# Redesigning a minibinder against a DinB-like protein

The target is a DinB-like domain-containing protein from Gemmatimonadota.

Target sequence: MTTPTLEWWQRGPIDGIPDMLQPVAHMLLQMRDEVPAVVSALPLQAWNARPANVASVGYHVRHIAGVLDRLFTYSRGESLNDEQFAALRREGDAVVEGEPAILLDRLSARVDVCLAELRRIDASTLADVRLIGRAKLPSTVLGCIVHGAEHSMRHLGQLIVTARVATETGA

Starting binder sequence: DLEILADEALALREDSDVLTMDQREKLVEAIEKIEAASGDADEAREDFREFLRLAEEFSGGRFDPYVEAYARQ

Here is the predicted structure of the unmutated complex.
């Protein structure tokens, strides 16, 4: 019998991450724990199901990794490259046999990259302006990073519901 | 390159939970048409306008600052 652990927001500070970024780290770790817990036993059909034409589990897993990559890129004041645009276009692709484990490993690795970056961010820069994309839409270093984590949790919530609907209608 | 602008507009809209998967597929297809029109500037511009029209339609014709920002050129 396993004992549930406290959610990350109640497990204290993550070593080496600035105080202002602790909520970001907690959200990323919570999502990294919960996604595999929901999806690792799902059959491939459930990864691809689109009840009511909503985003599939597979889309959510790919999209969470992609949005973290893109928002952290924006937080550095950088533009997206061709590979990031190609990955964006493919977030809706069907998941094929053998891919679920690969996608989960990539998501976990993306979270590790993000956590390492949080450790390197100088907290005095968090309010620095970031003009996003060619349209120069306004944000800040902190705005990009918080949105990446918040958006990941938004998609986790949708993923949980979609996974339950997909397994209940698969009978 | 207009397909890059369309890609960027789509990426900036990624927190749009109102898109159905069919709508998203149509936007990706529209970007691919812009890309395939390489070498014909008039065709690429027409395809880019169609991408913008679809993106606005799929937002219900309301508040979509990403479509507005990219339409202004």
């Amino acid at each position: 019998m396993t004992t549930p652990t406290l959610e990350w927001w109640q497990r204290g500070p993550i070593d080496g991450i600035p105080d202002m970024l602790q909520p970001v780290a907690h959200m990323l770790l919570q999502m990294r724990d919960e996604v595999p817990a929901v999806v690792s036993a799902l059959p491939l059909q459930a990864w691809n199901a689109r009840p009511a034409n909503v985003a599939s589990v597979g889309y959510h897993v790919r999209h969470i990794a992609g949005v973290l990559d893109r928002l952290f890129t924006y937080s550095r004041g950088e533009s997206l490259n061709d590979e990031q645009f190609a990955a964006l276009r493919r977030e809706g692709d069907a998941v094929v046999e053998g891919e679920p484990a690969i996608l989960l490993d990539r998501l976990s690795a993306r979270v590790d990259v993000c956590l390492a970056e949080l450790r390197r961010i100088d907290a005095s820069t968090l309010a620095d302006v970031r003009l996003i994309g060619r349209a120069k839409l306004p944000s800040t270093v902190l705005g990009c990073i918080v949105h990446g984590a918040e958006h990941s949790m938004r998609h986790l919530g949708q993923l949980i519901v979609t996974a339950r609907v997909a397994t209940e209608t698969g009978a | 390159d207009l397909e890059i602008l369309a890609d960027e507009a789509l990426a900036l809209r990624e927190d749009s939970d109102v898109l159905t998967m069919d709508q998203r597929e149509k936007l990706v297809e529209a970007i691919e048409k812009i890309e395939a029109a390489s070498g014909d500037a008039d065709e690429a511009r027409e395809d880019f306008r169609e991408f913008l029209r679809l993106a606005e339609e799929f937002s219900g014709g309301r508040f979509d600052p990403y479509v507005e920002a990219y339409a202004r050129q």

Every structure and change in binding here is a computed prediction, not a measurement.

## Variant 1

We change binder glutamate 3 to valine, aspartate 7 to leucine and tyrosine 66 to glutamine. Glu3 grazes target Arg89, Asp7 salt-bridges that arginine and rests on target Phe85, and Tyr66 lies against target Leu137.

The thing to know about this trio is that it strengthens the predicted interaction, so it becomes the current lead. Leu7 covers target Phe85 and Arg89, Gln66 meets target Ala135, and Val3 makes no lasting contact. Leucine plausibly suits the aromatic ring and the arginine's aliphatic stem, though no substitution can take sole credit.

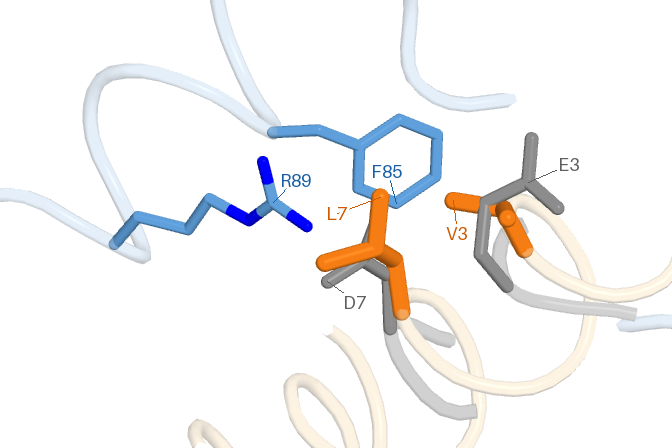
Aspartate 7 to leucine and glutamate 3 to valine near target Phe85 and Arg89, with old side chains gray, new ones orange and target residues blue. Dashes in these pictures mark polar contacts in a single prediction; the description keeps to bonds found in a majority of the models.

## Variant 2

This variant takes valine 3 to glutamate, glutamate 8 to phenylalanine and aspartate 15 to histidine. Val3 is unengaged, and Glu8 touches target Gly133 and hydrogen-bonds to the Arg134 backbone. Asp15 sits against target Val67, Arg70 and Leu71, salt-bridging the arginine, while its backbone bonds to target His147 and His151.

Relative to the current lead, these substitutions seem to strongly disfavor complex formation in the model. No reliable pose emerges, so I can only suspect that bulky rings replace the two carboxylates poorly.

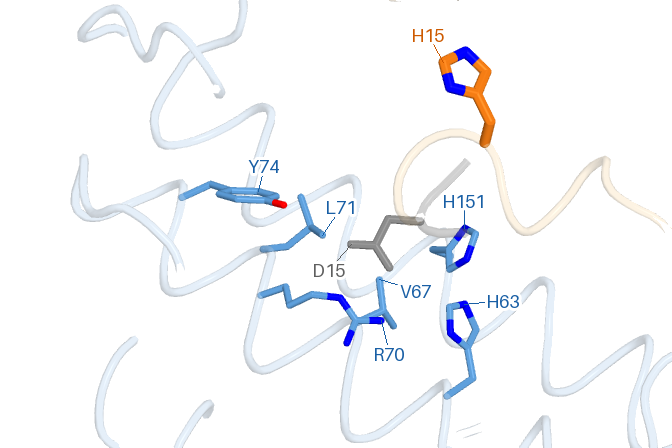
Aspartate 15 to histidine, overlaid on the earlier pose, near target Val67, Arg70 and Leu71.

## Variant 3

Next come alanine 9 to leucine, methionine 21 to glutamine and glutamate 35 to alanine. Ala9 has no stable partner, Met21 lies against target Arg50, Ala55 and Tyr59, and Glu35 salt-bridges target Arg89.

Here's my read on this set: a large loss in predicted affinity. Gln21 keeps methionine's neighbors and adds hydrogen bonds, while Leu9 stays unengaged. Ala35 gives up the salt bridge, which looks the likeliest cost.

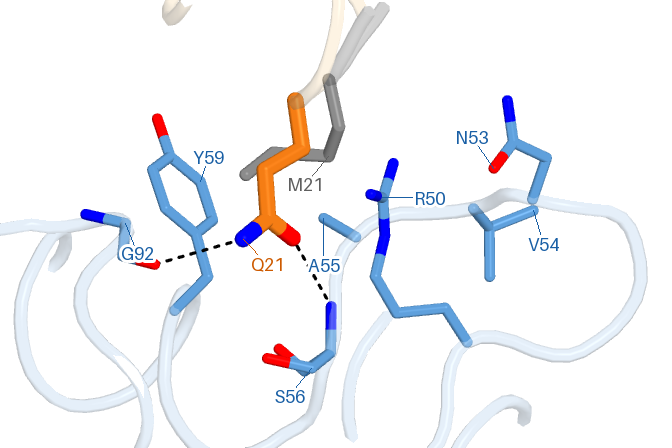
Methionine 21 to glutamine among target Arg50, Ala55, Ser56 and Tyr59.

## Variant 4

We take glutamate 14 to alanine and glutamate 25 to asparagine. Glu14 hydrogen-bonds to target Tyr59, touches Leu88 and lies near Glu91, with its backbone bonded to target His63 and His151. Glu25 has no persistent contact.

The complex with this variant is predicted to be tighter than the current lead's, and both substitutions carry forward. Ala14 retains the backbone bond to target His63, Asn25 brushes target Gly92, and binder Glu8 gains a salt bridge to target Arg134. Relieving repulsion from target Glu91 may outweigh the lost contacts.

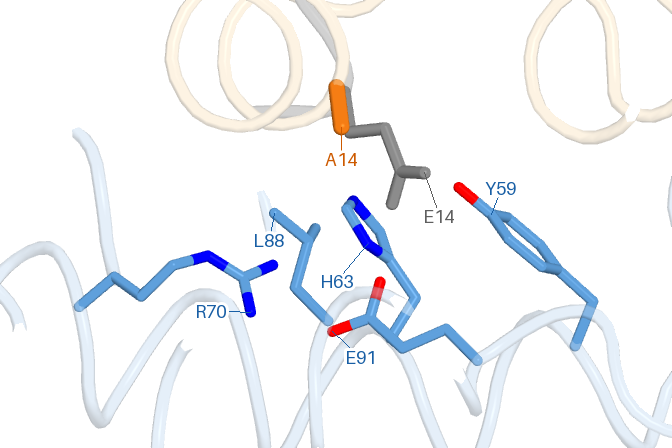
Glutamate 14 to alanine beside target Tyr59, His63, Leu88 and Glu91.

## Variant 5

Here the substitutions are alanine 41 to serine and glutamine 73 to arginine. Ala41 is off the interface on the binder's third helix, and the terminal Gln73 only grazes target Arg134.

When this pair is introduced into the current lead, predicted binding holds steady, and neither is kept. Neither new residue engages the target consistently, which probably explains the indifference.

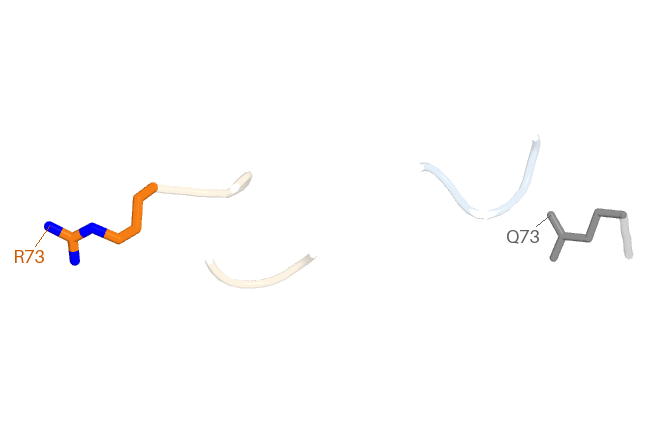
Glutamine 73 to arginine, with the old binder overlaid on the new pose and no target residue near enough to draw.

## Variant 6

Now we change alanine 11 to phenylalanine and aspartate 22 to asparagine. Ala11 lightly touches target Arg70, Tyr74, Leu80 and Leu88. Asp22 salt-bridges target Arg50 and hydrogen-bonds to Asn53.

The thing to know about this pair is that it greatly weakens the modelled interaction. Phe11 presses against target Arg70, Leu71 and Tyr74, while Asn22 manages only a hydrogen bond to target Arg50. Binder Glu8 also loses its salt bridge. The ring may crowd the first helix's seat, and the missing charge could contribute.

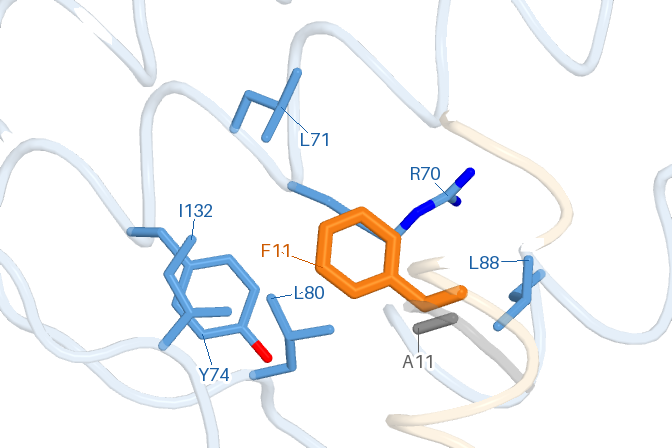
Alanine 11 to phenylalanine among target Arg70, Leu71, Tyr74 and Leu88.

## Variant 7

This one combines glutamate 8 to leucine, alanine 14 to serine and asparagine 25 to leucine. Glu8 touches target Phe85 and holds Arg134 through a salt bridge and a bond to its backbone. Ala14's backbone bonds to target His63, and Asn25 skims target Gly92.

Relative to the current lead, the combination is predicted to disfavor complex formation severely. The binder cannot be placed with confidence. Leucine cannot reproduce Glu8's polar interactions, but that explanation remains conjecture.

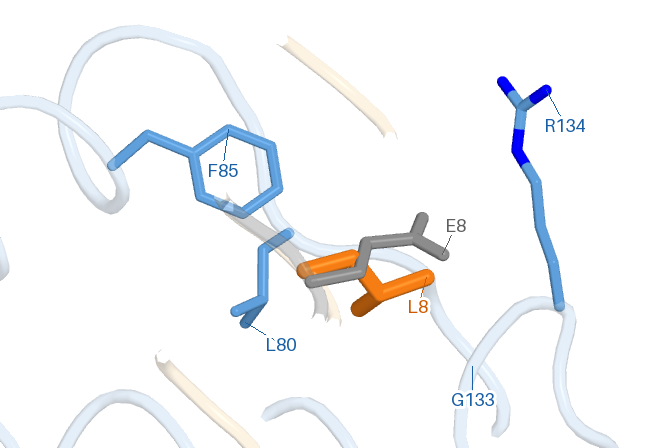
Glutamate 8 to leucine, overlaid on the earlier pose, near target Phe85, Gly133 and Arg134.

## Variant 8

We change alanine 9 to leucine, arginine 13 to alanine, methionine 21 to glutamine and glutamate 32 to aspartate. Ala9 and Arg13 lack stable partners, Met21 contacts target Arg50, Ala55, Tyr59 and Gly92, and Glu32 just reaches target Arg89.

Here's my read on these four: a gain in computed affinity, and all join the current lead. Asp32 salt-bridges target Arg89, and Gln21 bonds to the target's Ser56 backbone while keeping most of the packing. Leu9 and Ala13 stay unengaged, and binder Gln66 gains bonds to the target backbone at Ile132 and Arg134. Since Leu9 and Gln21 also appear in variant 3, that loss now points more firmly to removing Glu35.

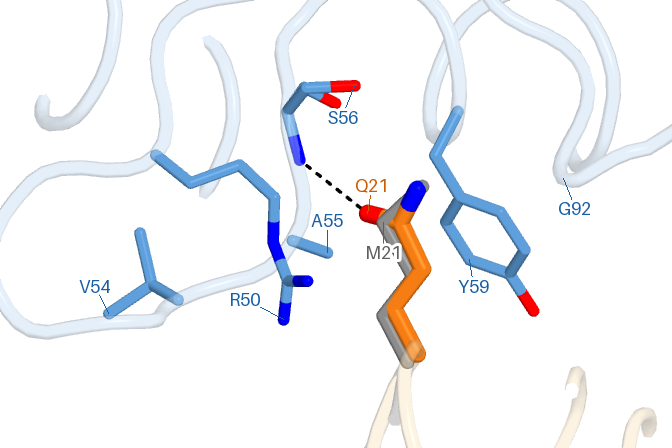
Methionine 21 to glutamine beside target Arg50, Ser56, Tyr59 and Gly92.

## Variant 9

The substitutions are leucine 7 to isoleucine, alanine 11 to arginine and proline 65 to phenylalanine. Leu7 covers target Phe85 and Arg89, Ala11 faces the patch around target Tyr74, and Pro65 grazes target Ala135.

The modelled complex is far less tight than the current lead's. Ile7 keeps the same partners, Phe65 reaches target Leu137, and Arg11 fills the patch, hydrogen-bonding to Tyr74. Binder Leu12 loses that tyrosine, however. I suspect crowding, perhaps worsened by positive charge beside target Arg70.

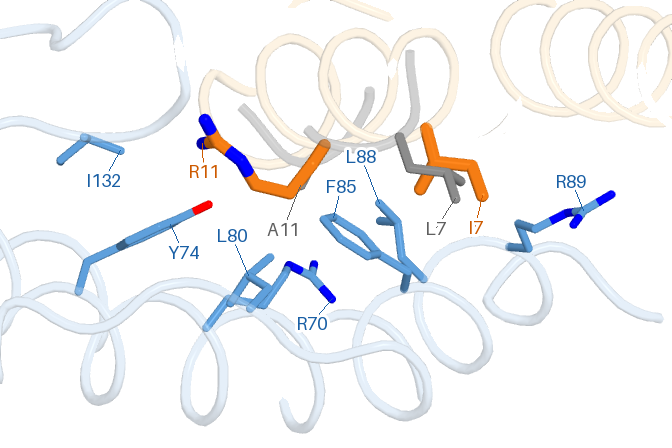
Alanine 11 to arginine and leucine 7 to isoleucine near target Arg70, Tyr74, Phe85 and Arg89.

## Variant 10

We take leucine 7 to phenylalanine and alanine 11 to glutamate. Leu7 rests on target Phe85 and Arg89, while Ala11 skims target Arg70, Tyr74, Leu80 and Leu88.

When these enter the current lead, predicted binding declines sharply. Phe7 keeps leucine's partners and Glu11 hydrogen-bonds to target Tyr74, but binder Leu12 and Gln66 shed contacts. With aromatic, basic and acidic replacements for Ala11 all accompanying large losses, size seems more important than charge.

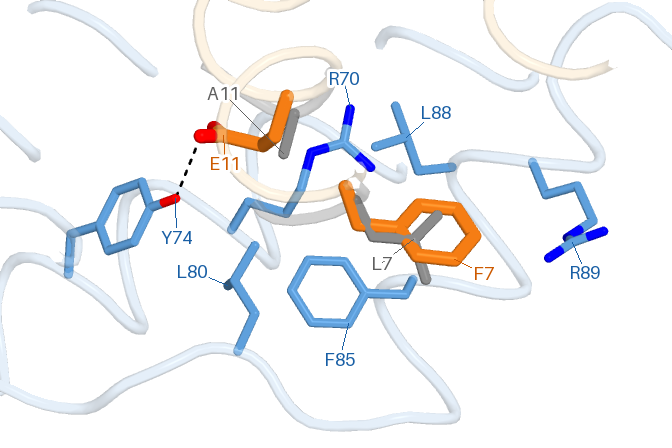
Alanine 11 to glutamate and leucine 7 to phenylalanine near target Arg70, Tyr74 and Phe85.

## Variant 11

Next are glutamate 8 to aspartate, arginine 24 to lysine and alanine 69 to glycine. Glu8 touches target Phe85 and salt-bridges Arg134. Arg24 lies on target Tyr59 and bonds to the Leu88 and Arg89 backbone, and Ala69 contacts target Arg134 and Ala135.

The thing to know about this set is that it weakens the predicted interaction. Lys24 gains a salt bridge to target Glu91, but Asp8 trades its own for a bond to the target's Arg134 backbone, and Gly69 loses contact. Shortening the side chains around that arginine probably costs more than lysine returns.

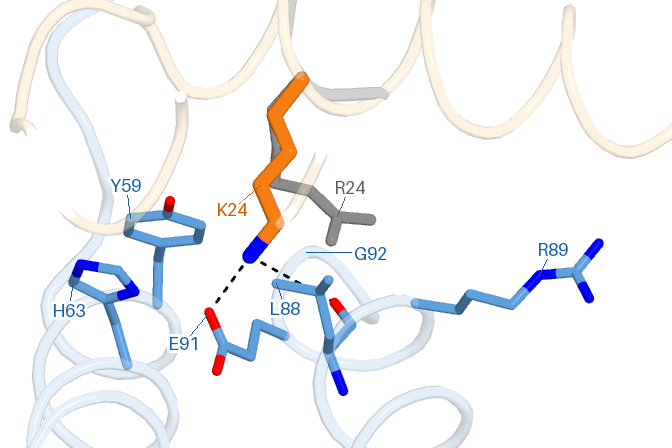
Arginine 24 to lysine near target Tyr59, Leu88, Arg89 and Glu91.

## Variant 12

Here we change isoleucine 4 to arginine and arginine 24 to glutamine. Ile4 leans on target Phe85, and Arg24 spans target Tyr59 and the Leu88 and Arg89 backbone.

Relative to the current lead, this pair seems to leave predicted complex formation unaffected, and it is not adopted. Arg4 keeps target Phe85, salt-bridges Asp82 and bonds to the Leu80 backbone. Gln24 hydrogen-bonds to target Tyr59 and Glu91. These gains may simply offset the bonds lost with Arg24.

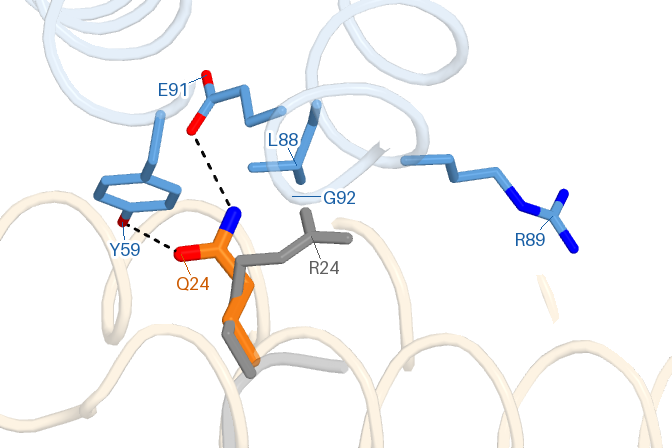
Arginine 24 to glutamine beside target Tyr59, Leu88 and Glu91.

## Variant 13

This variant takes alanine 11 to leucine, serine 16 to asparagine, aspartate 22 to glutamate and arginine 24 to glutamate. Ala11 grazes the target's Tyr74 patch and Ser16 its His151. Asp22 holds target Arg50 and Asn53, and Arg24 meets target Tyr59 and nearby backbone.

Here's my read on the group: a large drop in expected affinity. Leu11 pushes into the patch, Asn16 disengages, Glu22 loses the salt bridge, and Glu24 brings negative charge near target Glu91. Crowding, lost pairing and repulsion could all contribute.

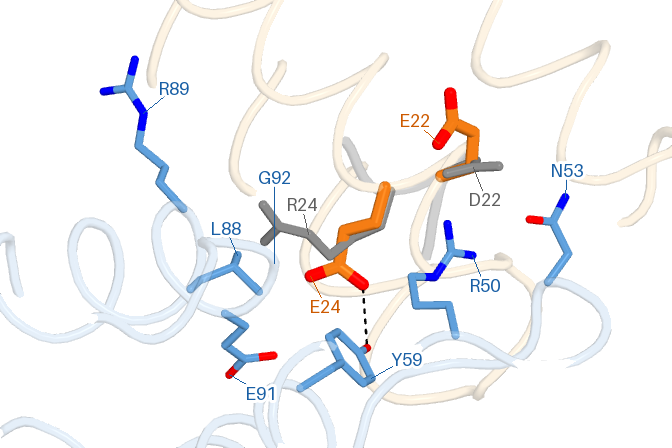
Arginine 24 to glutamate and aspartate 22 to glutamate near target Arg50, Asn53, Tyr59 and Glu91.

## Variant 14

We change leucine 5 to serine, glutamine 21 to tryptophan and tyrosine 70 to aspartate. Leu5 brushes target Arg134, and binder Tyr70 lies against it. Gln21 sits among target Arg50, Ala55 and Tyr59, bonded to the Ser56 backbone.

This complex is predicted to be less tight than the current lead's. Ser5 hydrogen-bonds to target Arg134, but binder Asp70 leaves it and Glu8 loses its salt bridge. Trp21 keeps the packing without the backbone bond. Either site could account for the decline.

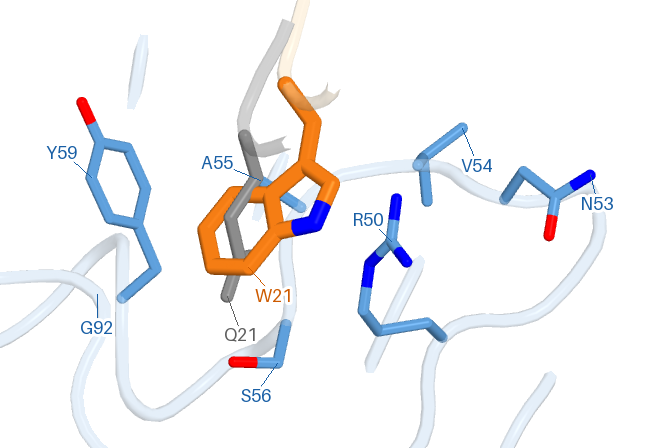
Glutamine 21 to tryptophan among target Arg50, Ser56, Tyr59 and Gly92.

## Variant 15

Now come aspartate 15 to leucine and glutamate 35 to tyrosine. Asp15 salt-bridges target Arg70 beside Val67 and Leu71, and Glu35 pairs with target Arg89.

When both are introduced into the current lead, computed binding declines. Leu15 contacts target Leu71 and Tyr74, Tyr35 finds no stable partner, and binder Asp17 loses its salt bridge to target Arg154. Hydrophobic contact apparently does not repay the lost charge pairs.

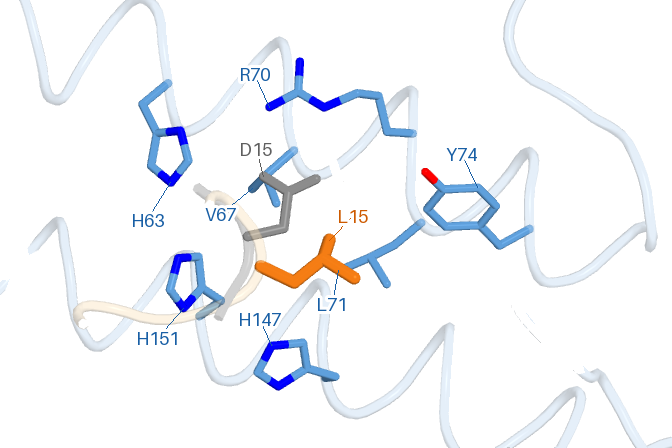
Aspartate 15 to leucine near target Val67, Arg70, Leu71 and Tyr74.

## Variant 16

We take aspartate 17 to glutamate, glutamine 21 to asparagine, isoleucine 31 to glutamate and glutamine 66 to leucine. Asp17 touches target His151 and salt-bridges Arg154, Gln21 bonds to target Ser56, and Ile31 grazes target Arg89. Gln66 hydrogen-bonds to the target backbone at Ile132, Arg134 and Ala135.

The thing to know here is that the modelled interaction weakens. Glu31 gains a salt bridge to target Arg89, while Glu17 exchanges its own for a hydrogen bond to target His155. Asn21 misses target Ser56 and Tyr59, and Leu66 touches only target Leu137. The lost bonds to the target backbone are plausible culprits.

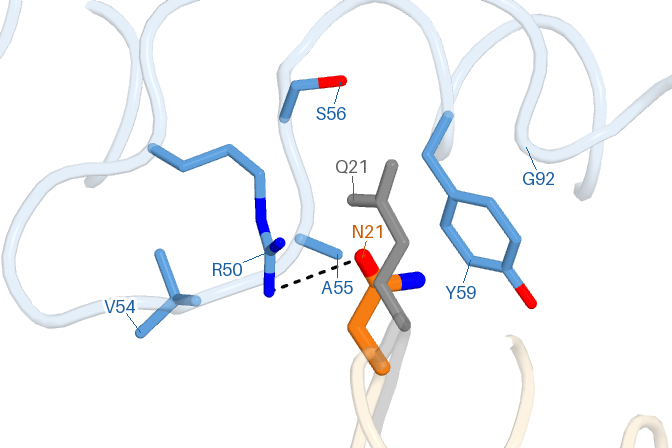
Glutamine 21 to asparagine near target Arg50, Ala55, Ser56 and Tyr59.

## Variant 17

This set is leucine 7 to aspartate, glutamine 21 to leucine, valine 28 to leucine and proline 65 to glutamate. Leu7 covers target Phe85 and Arg89, and Gln21 bonds to target Ser56. Val28 and Pro65 skim target Arg89 and Ala135, respectively.

Relative to the current lead, the set seems to disfavor complex formation in the prediction. Asp7 salt-bridges target Arg89 and binder Leu28 leans on it, but Leu21 lacks the hydrogen bond and Glu65 is unengaged. Binder Ile4 also leaves target Phe85, so thinner coverage of that ring may contribute.

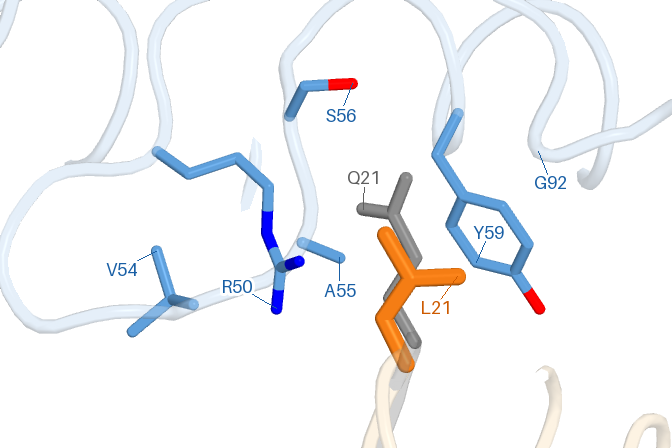
Glutamine 21 to leucine among target Arg50, Ala55, Ser56 and Tyr59.

## Variant 18

We change isoleucine 4 to valine, aspartate 15 to proline, arginine 24 to leucine and tyrosine 70 to arginine. Ile4 contacts target Phe85, Asp15 pairs with target Arg70, Arg24 meets target Tyr59 and nearby backbone, and binder Tyr70 rests on target Arg134.

Here's my read on this combination: a large loss in predicted affinity. Val4 and binder Arg70 make only glancing contacts, Pro15 interacts only through its backbone, and Leu24 keeps just target Tyr59. Proline removes a salt bridge and may distort the helix, consistent with binder Ala14 losing target His63.

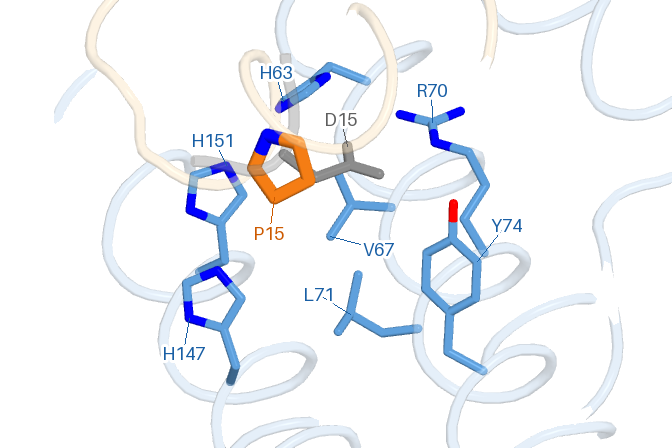
Aspartate 15 to proline near target His63, Arg70, His147 and His151.

## What this target wants from a binder

The best design is variant 8, which includes the substitutions from variants 1 and 4 and is predicted to bind far better than the starting binder.

Final sequence: DLVILALELLALAADSDVLTQDQRNKLVEAIDKIEAASGDADEAREDFREFLRLAEEFSGGRFDPQVEAYARQ

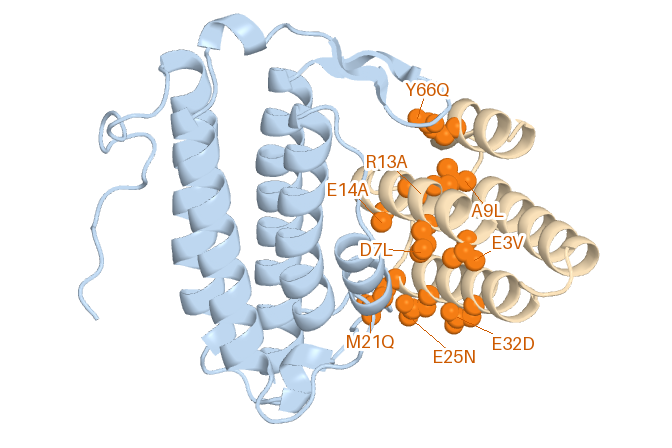
The final complex, with the target pale blue, the binder pale orange and side chains that differ from the start as orange spheres.

The predictions favor carboxylates facing the target's arginines: binder Glu8 at Arg134, Asp15 at Arg70, Asp17 at Arg154, Asp22 at Arg50, and Asp32 and Glu35 at Arg89. They also favor leucine at binder position 7 over target Phe85, and glutamines at binder positions 21 and 66, which can both pack and hydrogen-bond to the target backbone. Binder Ile4 and Arg24 add contacts but tolerate joint replacement by arginine and glutamine.

Alanine is favored at binder positions 11 and 14. Every variant that enlarges Ala11 is predicted to bind far worse, despite new contacts there. The predictions argue against that bulk, against acidic side chains near target Glu91, and against trading the paired carboxylates at binder positions 8, 15 and 35 for hydrophobic residues. Because the substitutions come in groups, each preference remains an inference.